# A minibinder against a YbhB/YbcL family protein

The surface this binder covers belongs to a YbhB/YbcL family Raf kinase inhibitor-like protein from Actinomycetota. It combines a helical patch bearing exposed phenylalanines with proline-rich loops and a few charged side chains. The 71-residue minibinder lays two helices across it.

Target sequence: MSLDRPVSPNPYDLLPQVPSFTVTSDDVTDGRPLKDDQVAAKGDTSPQLSWSGAPQGTKSYTVTCFDPDAPTPSGFWHWVLVDLPAECTSLPAGIGSEAADLPGNAFMCRNDVGTKAFTGAAPPEGDQVHRYFFVVHAVTEDSLGVDSDASPAVVSFNLAFKTAGRAILQGTYQH

Starting binder: SEFEREFEELMRQQQRAFEEFMRAREEFMRKYGLEDDPRAMAIAERIVEFFLEMSGFQLERFLERWEERLQ

This is the structural model for those sequences.
Amino acid sequence: MSLDRPVSPNPYDLLPQVPSFTVTSDDVTDGRPLKDDQVAAKGDTSPQLSWSGAPQGTKSYTVTCFDPDAPTPSGFWHWVLVDLPAECTSLPAGIGSEAADLPGNAFMCRNDVGTKAFTGAAPPEGDQVHRYFFVVHAVTEDSLGVDSDASPAVVSFNLAFKTAGRAILQGTYQH
Amino acid sequence: SEFEREFEELMRQQQRAFEEFMRAREEFMRKYGLEDDPRAMAIAERIVEFFLEMSGFQLERFLERWEERLQ
Repeated sequence: MSLDRPVSPNPYDLLPQVPSFTVTSDDVTDGRPLKDDQVAAKGDTSPQLSWSGAPQGTKSYTVTCFDPDAPTPSGFWHWVLVDLPAECTSLPAGIGSEAADLPGNAFMCRNDVGTKAFTGAAPPEGDQVHRYFFVVHAVTEDSLGVDSDASPAVVSFNLAFKTAGRAILQGTYQH
Repeated sequence: SEFEREFEELMRQQQRAFEEFMRAREEFMRKYGLEDDPRAMAIAERIVEFFLEMSGFQLERFLERWEERLQ
């Protein structure tokens, strides 16, 4: 509604600007609702991602899924996958499980339910539509410089200083 | 009241999250020797500003949900 309370901006518009590149998915369509596969109470499965056009000088990738619309103070981090090797340009569906074999030296940090994995959409019943930003961060170093127990704050500071580009794919979900 | 309890819990959560961001900032700046680098300080401040902006929108959504419950 035009008299509705303002929604928060796209969080990546609030950060220092970096070049964009392309990410697509077999499972997530930009601007569209997430499928049951990406819902925590249903499939709880990370989506397939493919990306291209990262800036020259990219040495690794970090993939995140962030919900800025969650009722938590700093949003809700659904997925933090760091240190993907520079030759990695896609991830199969389901790679975000705790037991998955990850490319090279990649690993997952804790999400906001406390697991080192992808956790699917779980907006409170009756809440407004939530946005789920799947972001591929092109990193200028071989490693983001964090360990798997790093908080989202620690990850965010390292990304802010080490990201050369972002590719962004947005899904939505409302319970 | 229920509003007062939920509001106080929100404020405690925001305070804890803010403290986590400030610790992460301090650790990062120290680890990379950037405490006296003006460019690094500006980027670090932008990240703190981002957190504060997100917390402000989170508070607005909390008030919206309460307004809806009272209607």

All structures here, and all judgments of whether a swap helps or harms binding, are computed rather than measured. Each candidate is made from the running best, initially the starting binder.

## The target's helical patch

The first candidate combines A24W and I47M. Binder A24, in helix 1, sits against target A153, V154 and F157, while I47, in helix 2, meets target F157 and A160. In simulations of the complex, the variant binds far less favorably than the running best. No reliable pose emerges. Tryptophan may be too large for the alanine's space, though the two swaps cannot be judged separately.

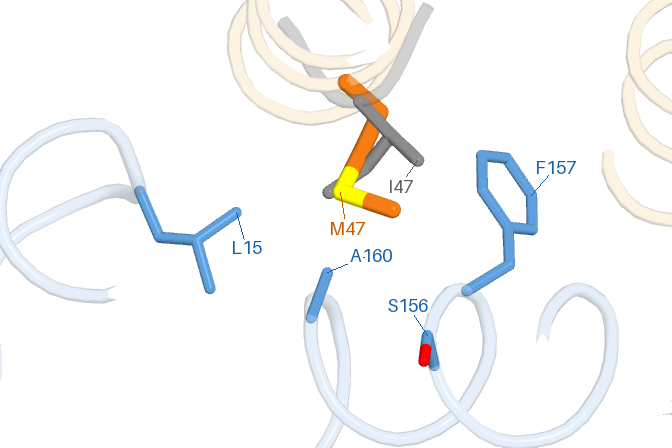
I47M, with the old side chain gray, the new one orange, and target L15, S156, F157 and A160 blue. Throughout, dashed lines are the polar contacts of just the one model drawn; the text goes by what most predictions agree on, which may be fewer bonds.

R25Y replaces a helix 1 arginine that rests on target F157. By the model's reckoning, the variant is a much weaker binder than the running best. Its placement is uncertain, but a rigid ring may be unable to follow the surface as the flexible arginine does.

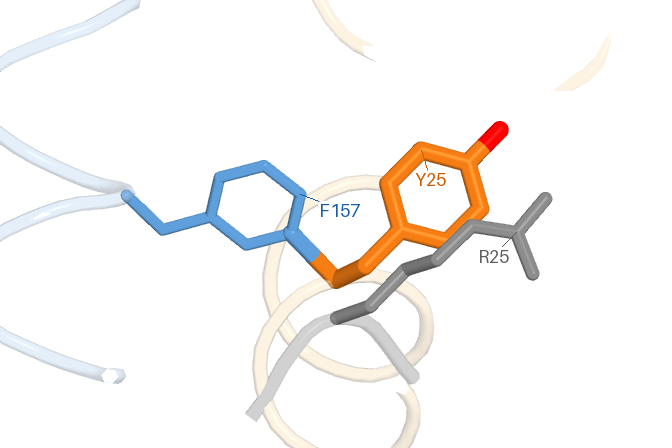
R25Y beside target F157.

Y32L changes the helix 1 tyrosine that hydrogen-bonds to target K162. The prediction is a probable large impairment. The complex has no dependable pose. Leucine's side chain cannot hydrogen-bond, which suggests that the lysine needs a polar partner here.

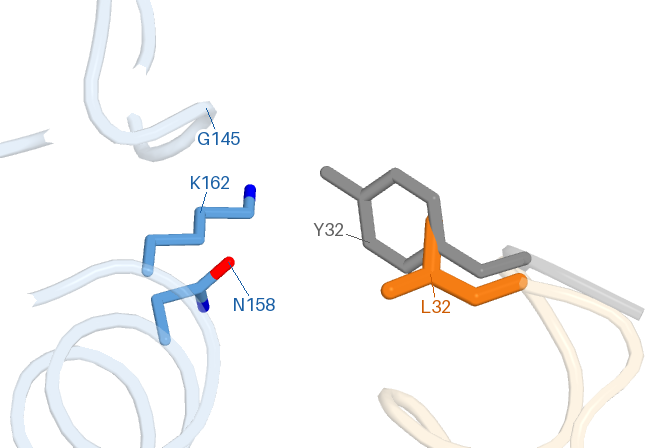
Y32L with target G145, N158 and K162.

## The proline-bearing loops

F57H alters a helix 2 residue lying against target V7, S8 and P9. The model classes this swap as affinity-enhancing, and it joins the running best. H57 keeps only the S8 contact. Elsewhere, binder L34, F50 and M54 gain contacts with target F161, W77 and F66 respectively, while packing on target P71 and P73 loosens. A smaller, more polar ring may suit this loop and let the binder settle against the target's aromatic residues.

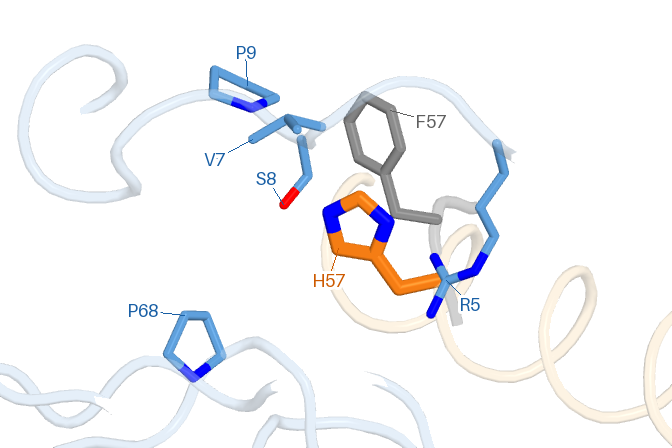
F57H with target R5, V7, S8, P9 and P68.

Q13E puts a negative charge on a helix 1 position that now only grazes target P73. The variant's affinity is estimated to be far lower than that of the running best. It cannot be placed reliably, and so light a contact does not explain the loss.

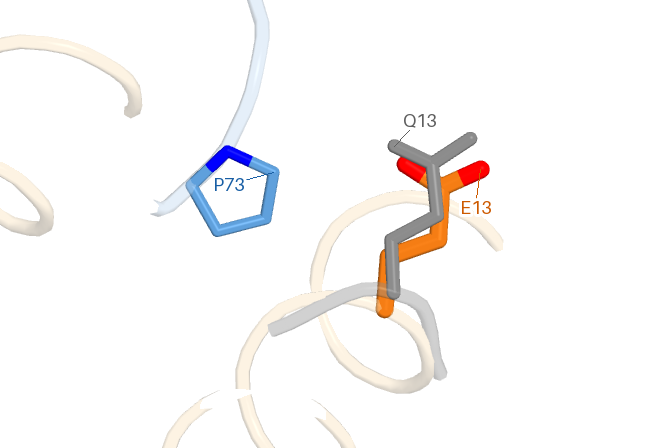
Q13E near target P73.

## The hydrophobic center

The next candidate pairs F21L with I43Q. Binder F21 touches target A153, and I43 touches target P16, A160 and F161. In simulations, the variant binds far more favorably than the running best, so both swaps are carried forward alongside F57H.

L21 now meets target F157, while Q43 stays against P16 and F161 and hydrogen-bonds to the backbone of A160. Binder Y32 gains a hydrogen bond to target N158, Q58 gains one to the target's P71 backbone, and I47 reaches target S156. A better-fitting leucine and an amide that satisfies a backbone group could both contribute, but neither is tested alone.

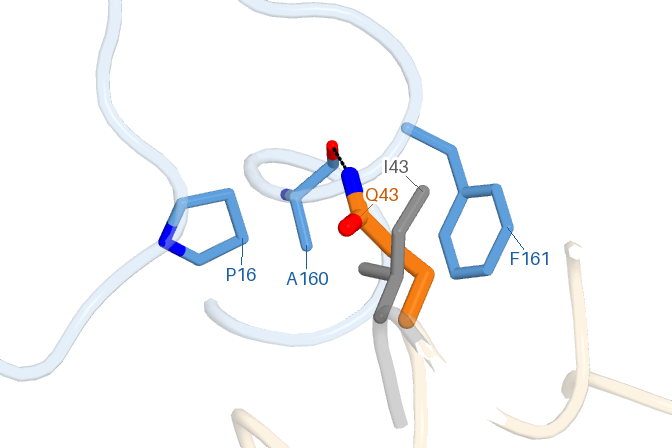
I43Q with target P16, A160 and F161.

F51W enlarges a helix 2 ring nestled among target S74, W77, A153 and S156. The model rates the variant a far weaker binder than the running best. W51 picks up target P152 but loses W77. Binder F50 also loses W77, and I47 and L34 part from target S156 and F161. The larger ring probably pries its neighbors away.

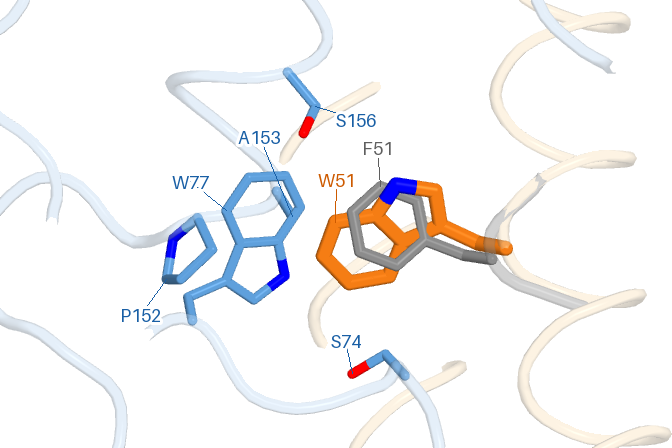
F51W among target S74, W77, P152, A153 and S156.

F50Y adds a hydroxyl to the adjacent binder ring, which contacts target P11, L14, L15, F66 and W77. Impairment relative to the running best is the probable result, according to the prediction. Y50 retains P11, L14 and L15 but loses F66 and W77. Other binder contacts shift from the helical patch toward the target's N-terminal segment. The hydroxyl seems poorly accommodated in such nonpolar surroundings.

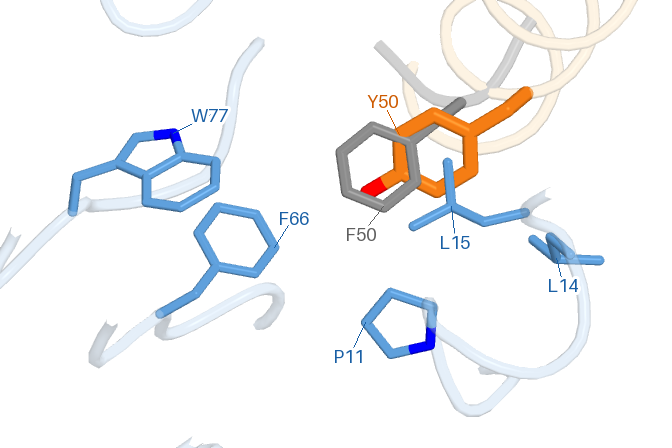
F50Y among target P11, L14, L15, F66 and W77.

## Around the P73 loop and the rim

Q58K replaces a helix 2 glutamine that lies along target P71, T72 and P73 and hydrogen-bonds to the P71 backbone. The computed classification is strongly affinity-reducing. K58 bonds instead to the backbone of target P68 and A70, while binder L34, I47 and F50 lose the same contacts as with F51W. The longer, charged side chain may find its new partners at the expense of the overall fit.

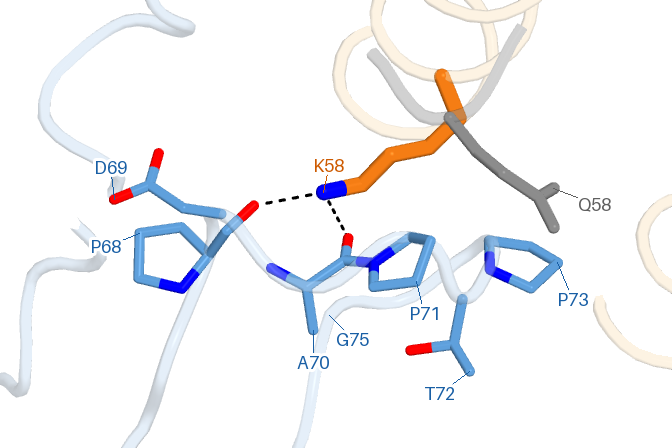
Q58K along the target loop, including P68, A70, P71, T72 and P73.

Y32E and R46K come together. Binder Y32 hydrogen-bonds to target N158 and K162, and R46 leans on target P16. The variant's affinity is estimated to be close to that of the running best, and neither swap is kept. E32 forms a salt bridge with K162, and K46 still touches P16. The charge pair plausibly stands in for the tyrosine's hydrogen bonds, as leucine could not.

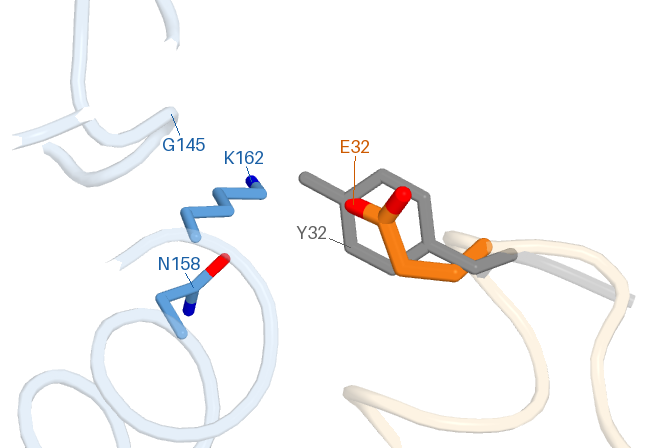
Y32E with target G145, N158 and K162.

Q14F places an aromatic ring where a helix 1 glutamine just brushes target P73. The simulated variant binds much less favorably than the running best. Its position on the target is unresolved, and the contacts offer no clear reason for the drop.

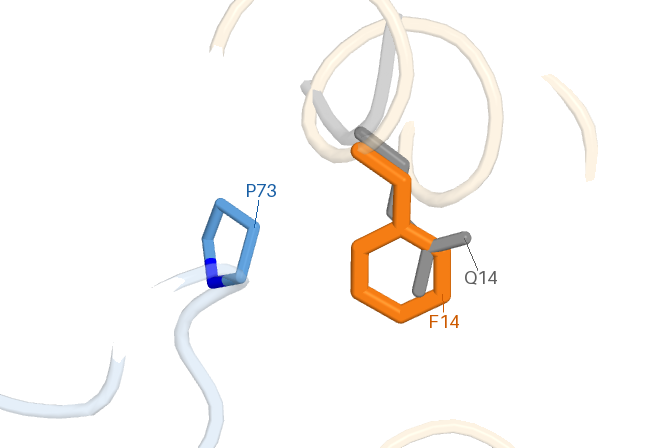
Q14F near target P73, with the variant laid onto the earlier design's pose.

K31N is paired with F51L. Binder K31 hydrogen-bonds to the backbone of target G145, and F51 occupies the site beside target W77. By the model's reckoning, this is a far weaker binder than the running best. No trustworthy pose results. Asparagine may be too short to reach G145, and leucine may fit the phenylalanine's site poorly; either or both could be responsible.

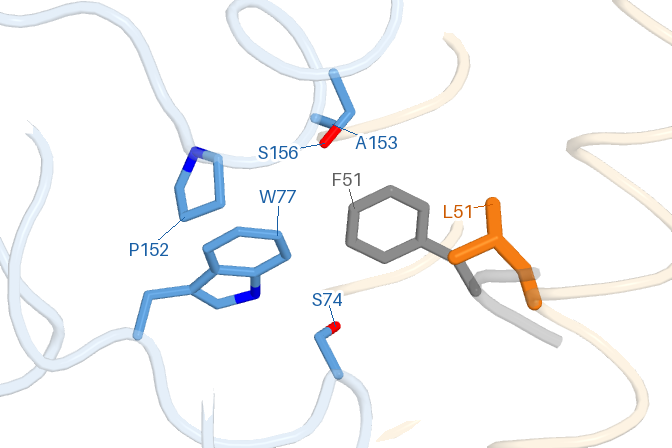
F51L superimposed on the earlier design's pose, with target S74, W77, P152, A153 and S156.

Y32I and E64V change the binder's partner for target N158 and K162 and its salt bridge to target R5. The model points to a probable severe impairment. It gives no reliable arrangement of the complex. Both new side chains are nonpolar and β-branched, so lost polar bonds or less stable helices could be at fault. The result fits a polar preference at binder position 32 without isolating it.

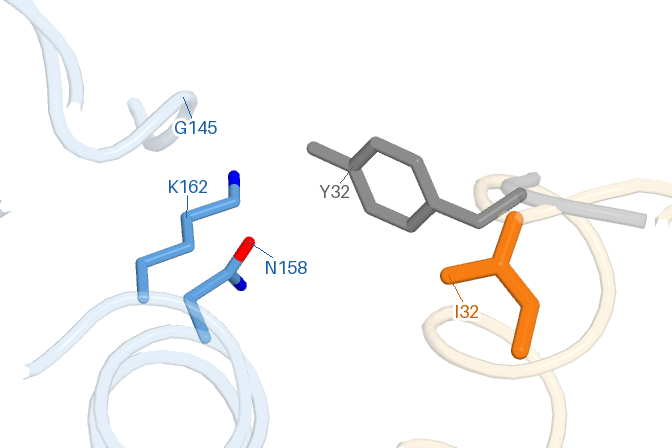
Y32I overlaid on the earlier design's pose, with target G145, N158 and K162.

S55W replaces a helix 2 serine that hydrogen-bonds to the backbone of target P73 through both its side chain and its own backbone. The swap is classed computationally as strongly affinity-reducing. W55 rests on P73 and still hydrogen-bonds to it, but the bond between backbones is gone. Despite new loop contacts elsewhere, binder Y32, A44 and I47 lose target N158, F157 and S156 respectively. The added bulk may tilt the binder off the helical patch.

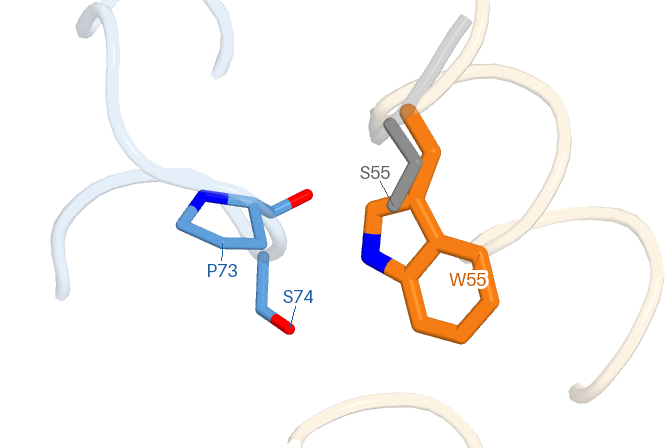
S55W beside target P73 and S74.

L34W changes a residue in the binder's connecting loop that touches target F161. The variant's estimated affinity is far below that of the running best. W34 still touches F161, and binder A24 loses target V154. Crowding is possible, but these small changes hardly account for the size of the effect.

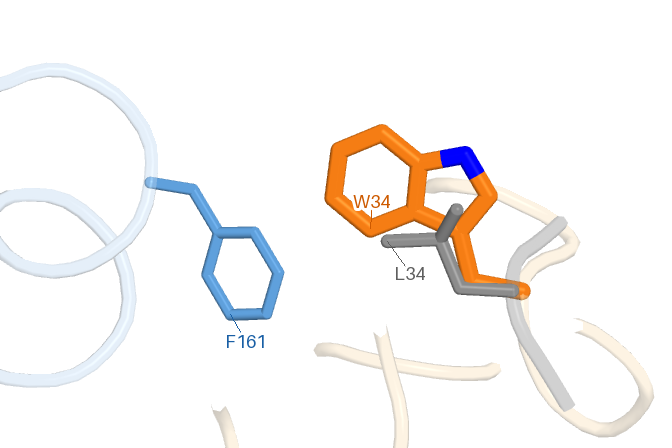
L34W beside target F161.

## The whole interface

The best design overall carries F21L, I43Q and F57H. It is predicted to bind far better than the starting binder, and its interface is modelled with confidence.

Final binder: SEFEREFEELMRQQQRAFEELMRAREEFMRKYGLEDDPRAMAQAERIVEFFLEMSGHQLERFLERWEERLQ

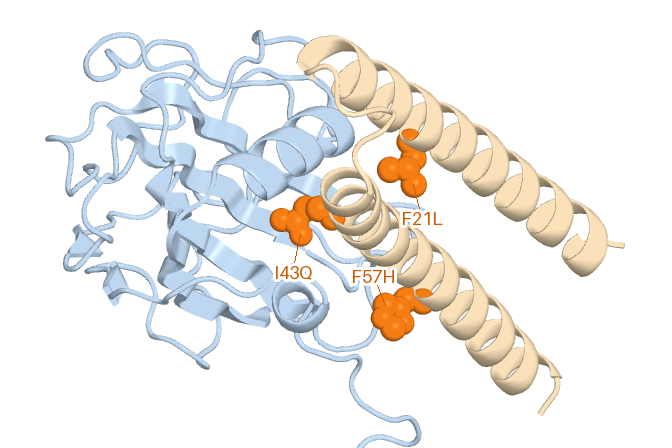
The final complex, with the target pale blue, the binder pale orange and the side chains that differ from the start as orange spheres.

The predictions favor a closely fitted, mostly nonpolar face over the target's helical patch. Binder L21, A24, F28, L34 and I47 cover target F157 and F161, joined by R25 and by Q43, whose amide reaches the target backbone. Support for L21 and Q43 applies to the pair, and F28 is never varied. Beside target W77, phenylalanine is the preferred side chain among those tried at binder positions 50 and 51.

Around that center, the predictions favor polar binder residues: a hydrogen-bonding or acidic partner for target K162 at position 32, a small serine at 55, histidine over phenylalanine at 57, and glutamine at 13, 14 and 58. Binder K31 and E64 also look worth keeping, though each is changed only in a pair. The swaps to avoid are those that strip out polar partners or add aromatic bulk, since every candidate that introduces a tryptophan is predicted to bind far worse.